# Shaping a minibinder against an NlpC/P60 protein

The target was an NlpC/P60 family protein from Micrococcaceae, possibly a single domain of it. Its site consisted mostly of loops, with exposed hydrophobic side chains, several glycines and an acidic patch.

Target sequence: MSPLSNRVSSESGNIWDSAAASEAGTANGRILAFARSQLGAIQDCTVLGEGALRAAGVTGVGDESPESLMAFATPVSDPQPGDFVYYADGGMGFSHNAIYLGNGRAIHSGWNGNQTVEESVDVGSGPVYYRVNG

The starting minibinder, 66 residues long: QKKKYFFPSPRHFERFMEKNAEKYAGMTEDEIIEAFERKMDKEPNMSDEDRETMLRWLREYLERKR

Here is the predicted structure of the unmutated complex.
């Protein structure tokens, strides 16, 4: 049985089928692609994080805080591009989150008038790194 | 010249207030406002516009909780 409606693109390389199997470096690749697609967006830092988790295939992502985003991830000491970054104080005592790009850089939302920009990872209280499905 | 600080959205501000509600329940509105002024003073490059915006959000939040 292969009705036409069951095969949206009829491609053999179905990326949706591999979403659950992409819990290693592939999740970070999807997170990076998503975060880069958000450059210039006007949004809160948690919106960036929520979208990044969904792009990585994580289910159950709701209206998250910087702290609750990290519950979907595991702390790491050797950060890699695509890791989440948590700040207890991103400025003025408000917690903050970002997506690490490597080389001391990260994508931040809520920066420069609530914009999504590439900026130093070394802001506020300094970074704590988390890896999705890691 | 670009700002080098995070400024919360209204949604992030509301979450912050809800998470800290018990802390503020024992404070007067004036004490809460003074606490936020001290928060903002920790950011030396904060614009007057951002400061006024934060205080407006705070006063609106407090009025809703009366």
């Amino acid at each position: 049985m292969s009705p036409l409606s069951n095969r949206v693109s009829s491609e053999s390389g179905n990326i949706w089928d591999s979403a659950a199997a992409s819990e290693a470096g592939t999740a970070n690749g999807r997170i990076l692609a998503f975060a880069r697609s958000q450059l210039g967006a006007i949004q809160d830092c948690t919106v960036l994080g929520e979208g990044a988790l969904r792009a990585a295939g994580v289910t159950g992502v709701g209206d998250e805080s910087p702290e609750s985003l990290m519950a979907f991830a595991t702390p790491v000491s050797d950060p890699q591009p695509g890791d989440f970054v948590y700040y207890a104080d991103g400025g003025m005592g408000f917690s903050h989150n970002a997506i690490y790009l490597g080389n001391g850089r990260a994508i931040h939302s809520g920066w420069n008038g609530n914009q999504t920009v590439e900026e130093s990872v070394d802001v506020g209280s300094g970074p704590v790194y988390y890896r999705v499905n890691g | 010249q670009k700002k080098k600080y995070f400024f919360p959205s209204p949604r992030h501000f509301e979450r912050f207030m809800e998470k800290n509600a018990e802390k503020y329940a024992g404070m007067t509105e004036d004490e809460i406002i003074e606490a936020f002024e001290r928060k903002m003073d920790k950011e030396p490059n904060m614009s007057d516009e951002d400061r006024e915006t934060m205080l407006r959000w705070l006063r609106e939040y407090l009025e809703r909780k009366r």

The binder's N-terminal loop ran along target Gly110 and Trp111, its first helix faced acidic Asp44, Asp63 and Glu67, and several of its side chains gathered around target Met92 and Phe94. All structures and binding effects here were computed, not measured. Each candidate was compared with the parent sequence, meaning the best design up to that point.

## The edge of the target's Met92 loop

The p.Glu43Tyr variant was predicted to bind more strongly. Binder Glu43 had simply rested against target Met92, whereas tyrosine packed on both Gly91 and Met92 and hydrogen-bonded to the Met92 backbone. A ring with a polar tip plausibly suited this exposed loop better than a carboxylate did. This became the parent sequence.

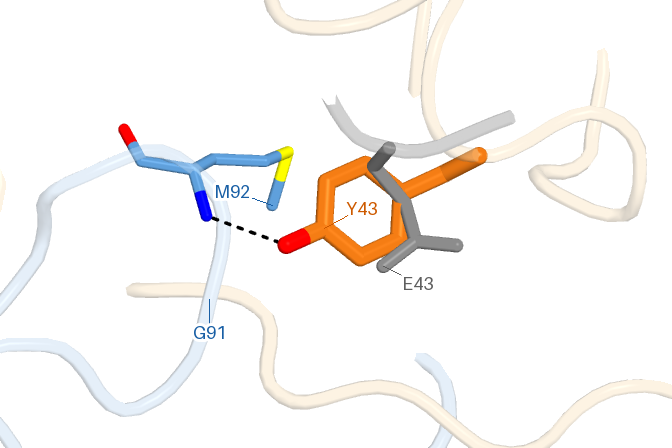
The p.Glu43Tyr mutation beside target Gly91 and Met92, with the old side chain gray, the new one orange and target residues blue. These views use one predicted model apiece and draw its polar contacts as dashes; some don't hold up in repeat predictions, and the text doesn't count them.

## The binder's N-terminal loop and first helix

Introducing p.Lys4Gly gave no real shift in predicted binding. The lysine had lain against target Trp111 and formed a salt bridge with Glu119, while glycine only grazed Trp111 and Asn112. Those lysine contacts were apparently dispensable, as exposed salt bridges often are. The parent sequence stayed.

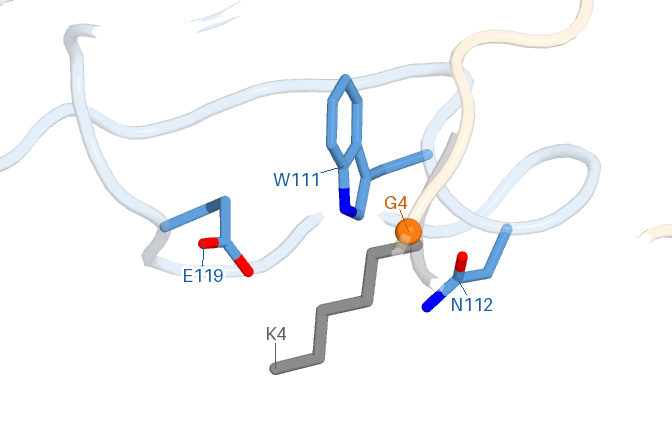
The p.Lys4Gly mutation with target Trp111, Asn112 and Glu119.

I'd call p.Phe7Trp, p.Pro8Lys and p.Phe13Leu together a heavy loser for predicted binding. Binder Phe7 had paired its backbone with target Gly110 and packed on Gly113, while Pro8 and Phe13 had leaned on Phe94. The candidate could not be placed reliably on the target, leaving no new contacts to interpret and no single mutation to blame.

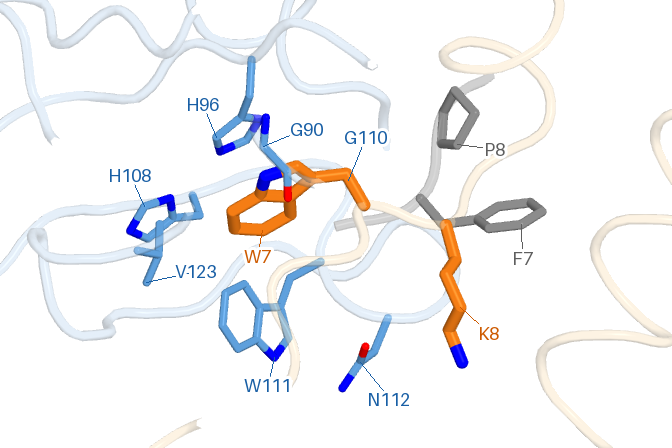
The p.Phe7Trp and p.Pro8Lys mutations near target His96, Gly110 and Trp111.

The p.Phe7Met variant was predicted to bind less strongly. Methionine kept the backbone bond to target Gly110 and the packing on Gly113, but nearby hydrogen bonds disappeared, from binder Tyr5 to target Asn112 and from binder Ser9 to target Asp44. The rigid ring may have helped hold the whole loop in position.

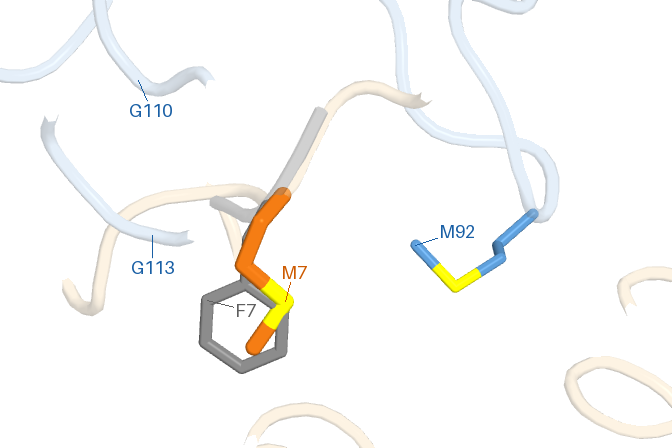
The p.Phe7Met mutation with target Met92, Gly110 and Gly113.

Introducing p.Lys3Ile brought a decline in predicted binding. Lys3 had made no lasting contact with the target, and isoleucine merely brushed target Asn112, so the contacts did not explain the result.

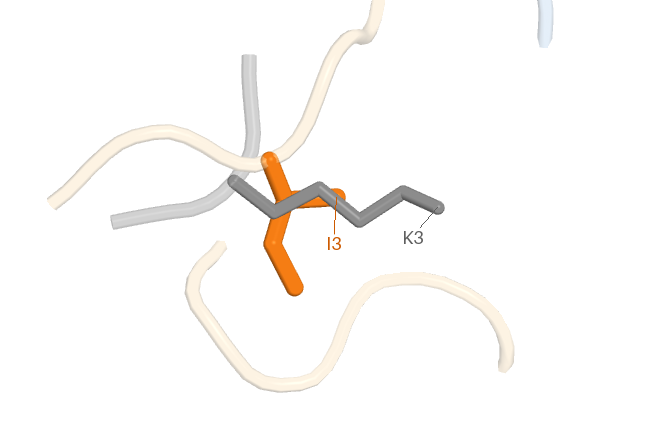
The p.Lys3Ile mutation, with no target residue near enough to draw.

## Around target Phe94 and Trp111

I'd call p.Lys4Gly with p.Phe16His a big winner for predicted binding. Gly4 again gave up the hold on target Trp111 and Glu119. Binder Phe16 had covered target Gly93 and Phe94, whereas histidine touched only Phe94. Elsewhere, binder Phe36 reached target Phe94, binder His12 packed on target Ser95, and the hydrogen bond from binder Tyr43 moved to the target's Gly91 backbone.

Since p.Lys4Gly alone had been neutral, histidine was the likelier source of the gain, though the two could have cooperated. Its smaller ring may have let neighboring side chains settle around Phe94. Both mutations entered the parent sequence.

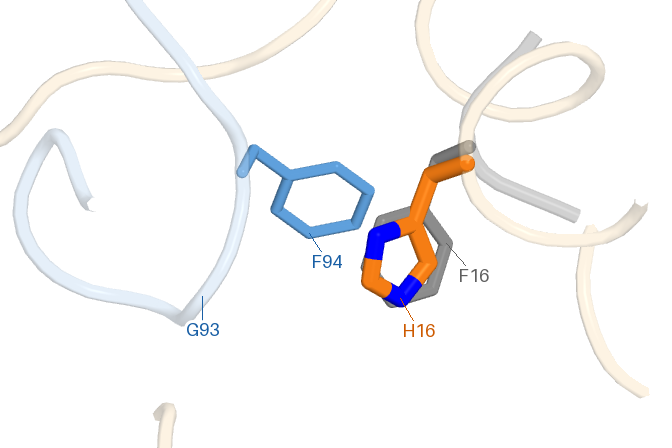
The p.Phe16His mutation beside target Gly93 and Phe94.

The variant combining p.Phe7His, p.Phe13Met and p.Phe36Tyr was expected to bind far less strongly. In the parent sequence, Phe7 had sat against target Gly110 and Gly113, and the other two rings against target Phe94. No trustworthy bound arrangement emerged, perhaps because two hydrophobic patches were disturbed at once.

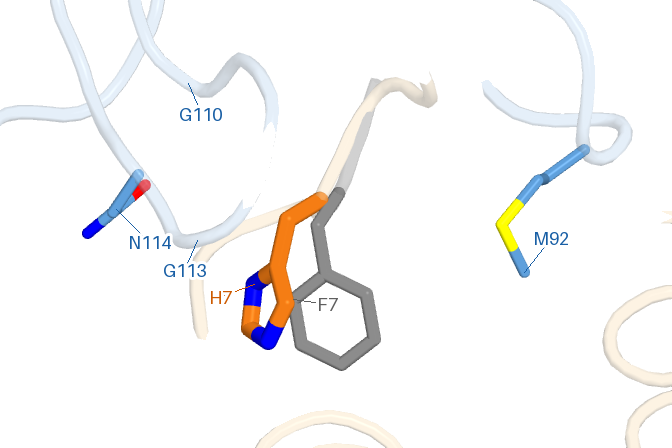
The p.Phe7His mutation near target Gly110, Gly113 and Asn114.

Introducing p.Phe6Met, p.Ile32Leu and p.Lys39Arg improved predicted binding. At binder position 6, methionine retained the packing on target Phe94, His96 and Trp111, while trading Cys45 and Gly110 for Gly90 and Met92. A flexible chain may have fitted this hydrophobic hollow more easily. Position 32 stayed off the target, and Arg39 packed on target Met92 as lysine had. The credit could not be divided, and all three were carried forward.

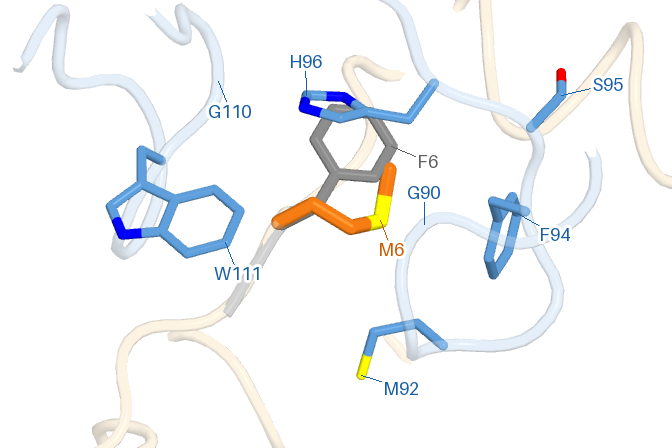
The p.Phe6Met mutation among target Gly90, Met92, Phe94, His96 and Trp111.

I'd call p.Met6Pro with p.Phe7Met a major loser for modelled binding. Proline touched target Gly90, Gly91, Met92 and Trp111 but no longer reached Phe94 or His96, suggesting it was too short to fill the hollow. Met7 preserved the contacts with target Gly110 and Gly113, although that mutation had already been unfavorable alone.

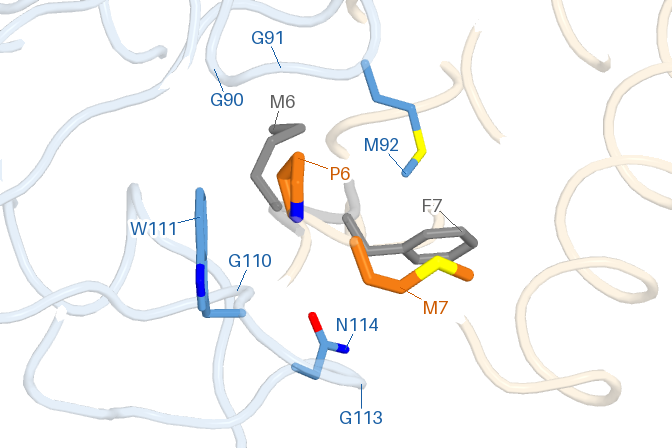
The p.Met6Pro and p.Phe7Met mutations with target Met92, Gly110, Trp111 and Gly113.

The variant with p.Tyr5Glu and p.His16Asn was predicted to bind much more weakly. Binder Tyr5 had packed on target Asn112 and bonded to it through the backbone, while His16 had rested on target Phe94. Both rings were gone, and the modelled complex was too uncertain to show which mattered more.

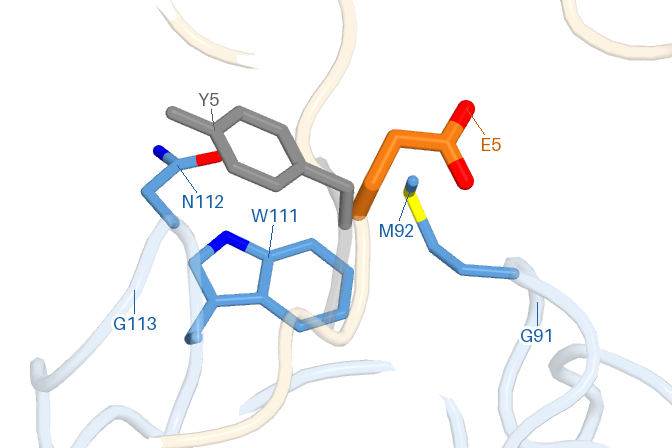
The p.Tyr5Glu mutation near target Met92, Trp111 and Asn112.

## The target's Met92 loop and acidic patch

Introducing p.Arg39Lys and p.Tyr43Glu, both returns to starting residues, caused a steep decline in predicted binding. Each still touched target Met92, but the packing and hydrogen bond from position 43 to target Gly91 vanished. Binder Met6 also slipped off target Gly90 and Phe94. This agreed with the earlier benefit of tyrosine, though Arg39 may have contributed too.

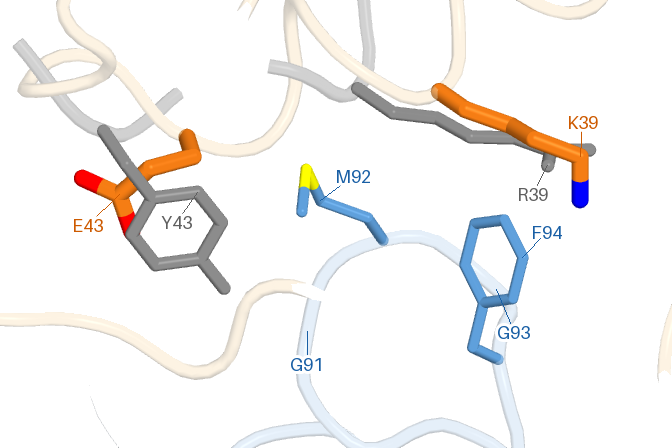
The p.Arg39Lys and p.Tyr43Glu mutations beside target Gly91 and Met92.

I'd call p.Gly4Asp, p.Pro8Ala and p.Arg11Val a severe loser for predicted binding. Gly4 had hardly met the target, but Pro8 had packed on target Phe94 and Arg11 had formed a salt bridge with target Asp63. No dependable pose was found. A floppier loop and less positive charge facing an acidic surface were both plausible causes.

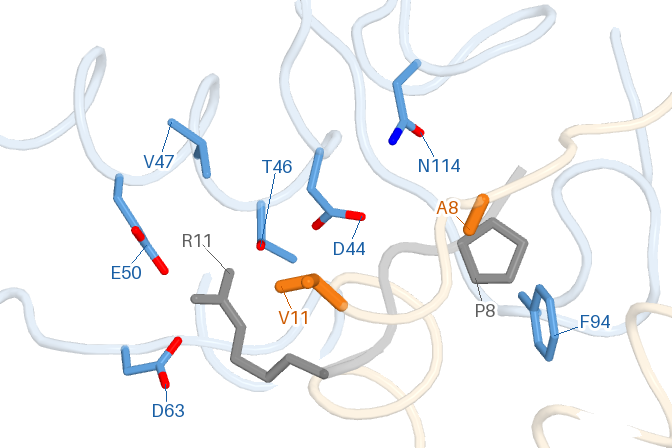
The p.Pro8Ala and p.Arg11Val mutations with target Asp44, Asp63 and Phe94.

The p.Lys42Gln variant was expected to bind about as strongly as the parent sequence. Both side chains only skimmed target Gly91, so the charge at this peripheral position seemed to matter little. The parent sequence was retained.

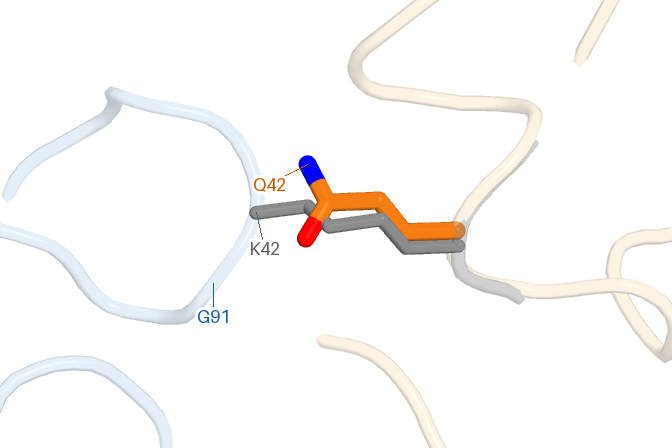
The p.Lys42Gln mutation next to target Gly91.

Introducing p.Ser9Gln, p.Lys42Arg and p.Met46Thr produced a large drop in predicted binding. Gln9 stayed against target Asp44 and gained a hydrogen bond to Asn114, but lost the backbone bond that serine had made to Asp44. Arg42 grazed target Asp89 instead of Gly91, and binder Thr46 still touched target Met92. With binder Met6 leaving target Phe94 and binder Tyr43 losing its bond to target Gly91, the damage appeared to spread beyond the mutated positions.

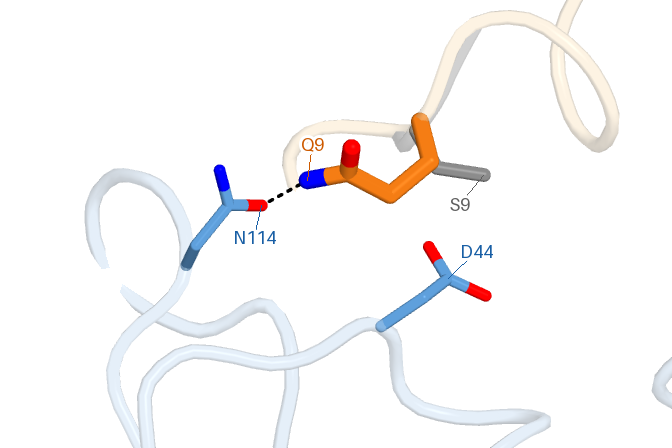
The p.Ser9Gln mutation with target Asp44 and Asn114.

## The target's Gly113 loop and the binder's third helix

I'd call p.Phe7Asp, p.Tyr43Phe and p.Asp50Met a substantial loser for computed binding. Asp7 kept the pairing with target Gly110 and added hydrogen bonds to the backbone of Asn112, Gly113 and Asn114. Phe43 still packed on target Gly91 and Met92 but, lacking a hydroxyl, lost the hydrogen bond. Met50 gave up the faint contact with target Asn112 and Gly113. Extra hydrogen bonds did not rescue the candidate, possibly because pulling a carboxylate out of water is costly.

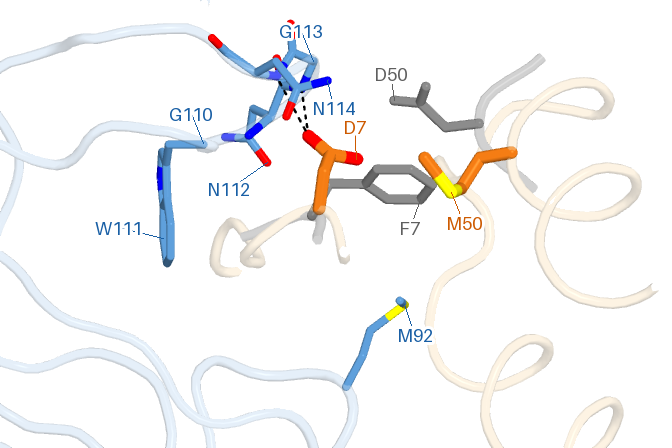
The p.Phe7Asp and p.Asp50Met mutations near target Gly110, Asn112, Gly113 and Asn114.

The variant with p.Phe13Tyr and p.Met54Asn was predicted to bind far more weakly. Tyr13 packed on target Phe94 as phenylalanine had, but Asn54 lost methionine's contact with that ring and scarcely reached target Met92. Both mutations put polar groups into a hydrophobic cluster, and either could have been responsible.

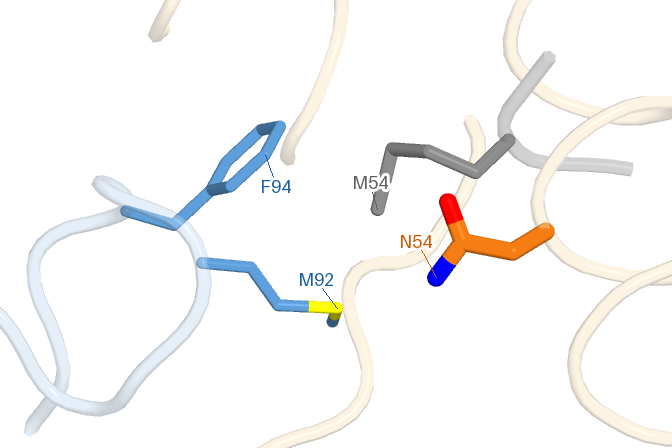
The p.Met54Asn mutation with target Met92 and Phe94.

Introducing p.Ser9Gly, p.Arg11Val and p.Asp50Glu led to a sharp decline in predicted binding. Gly9 kept the backbone bond to target Asp44 but lost the packing, while binder Glu50 reached far enough to hydrogen-bond with the target's Gly113 backbone. Val11 could not form arginine's salt bridge with target Asp63, and binder Arg15 lost its bridge there too. Losing that charge pairing offered a reasonable, though unproven, explanation.

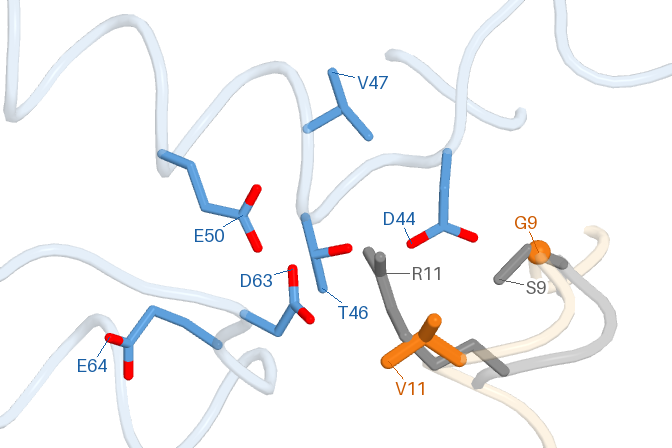
The p.Arg11Val and p.Ser9Gly mutations facing target Asp44 and Asp63.

## The rims at target Asn112 and Ser95

I'd call p.Tyr5Leu a big loser for predicted binding. Leucine preserved the backbone hydrogen bonds to target Asn112 but packed on Met92 instead of Asn112. Binder Met6 lost target Phe94, and binder Ser9 lost its bond to target Asp44. As at position 7, the aromatic side chain seemed to position the loop in a way that backbone pairing alone could not.

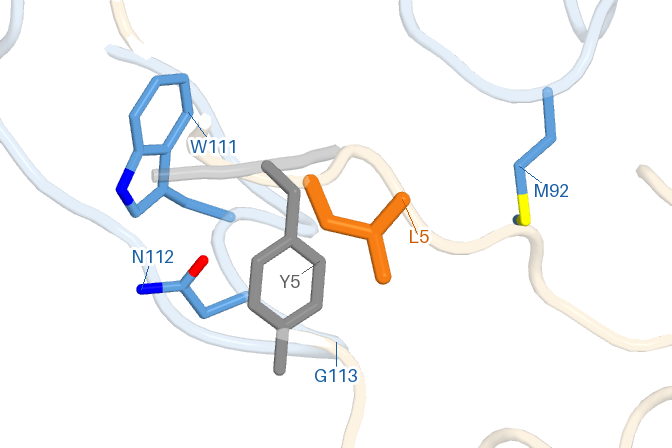
The p.Tyr5Leu mutation with target Met92, Trp111 and Asn112.

The variant carrying p.Pro8Phe and p.His12Tyr was expected to bind much less strongly. Phe8 packed on target Phe94 as proline had. Tyr12 kept histidine's contact with target Pro66 and its bond to the Ser95 backbone, and added a bond to the Ser95 side chain and packing on target Thr46 and Phe94. The contacts did not account for the loss, though crowding or the removal of proline's rigidity might have.

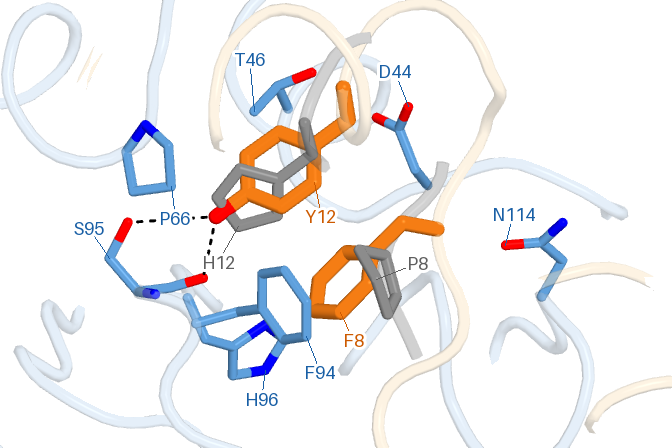
The p.His12Tyr and p.Pro8Phe mutations with target Thr46, Pro66, Phe94 and Ser95.

## What this target wants from a binder

The best design carried p.Lys4Gly, p.Phe6Met, p.Phe16His, p.Ile32Leu, p.Lys39Arg and p.Glu43Tyr. It was predicted to bind far better than the starting minibinder, with a confidently modelled interface.

Final sequence: QKKGYMFPSPRHFERHMEKNAEKYAGMTEDELIEAFERRMDKYPNMSDEDRETMLRWLREYLERKR

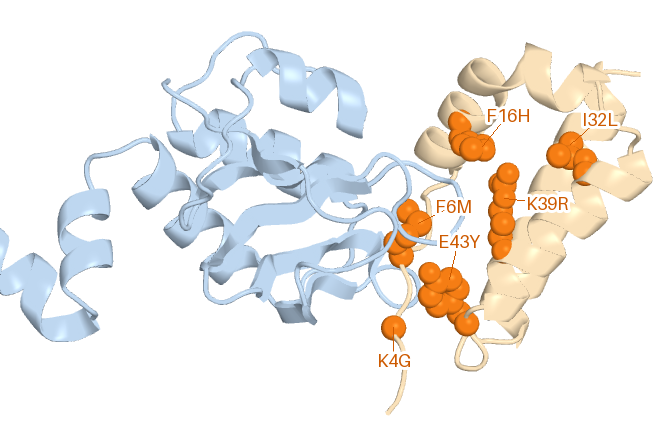
The final complex, with the target pale blue, the binder pale orange and side chains that differ from the start as orange spheres.

The predictions favored a binder loop that paired its backbone with target Gly110 and Asn112, with aromatic Tyr5 and Phe7 flanking a long hydrophobic residue such as Met6. Around target Phe94, they favored a largely nonpolar cluster of binder Pro8, Phe13, Phe36 and Met54, with the compact ring of His16 alongside.

Target Met92 was covered by binder Arg39, Met40, Met46 and Tyr43, whose ring and hydroxyl suited the exposed loop. On the polar side, the preferred design set binder Arg11 and Arg15 against target Asp63 and binder Lys19 against target Glu67, with small Ser9 at target Asp44 and His12 at target Ser95.

Binder positions 4 and 42 tolerated the loss of lysine. The predictions argued most directly against aliphatic replacements for the rings at positions 5 and 7, and against isoleucine at position 3. On the weaker evidence of combined mutations, they also discouraged removing Pro8 or Arg11, adding polarity at positions 13 and 54, or giving up hydrophobic fit for extra hydrogen bonds.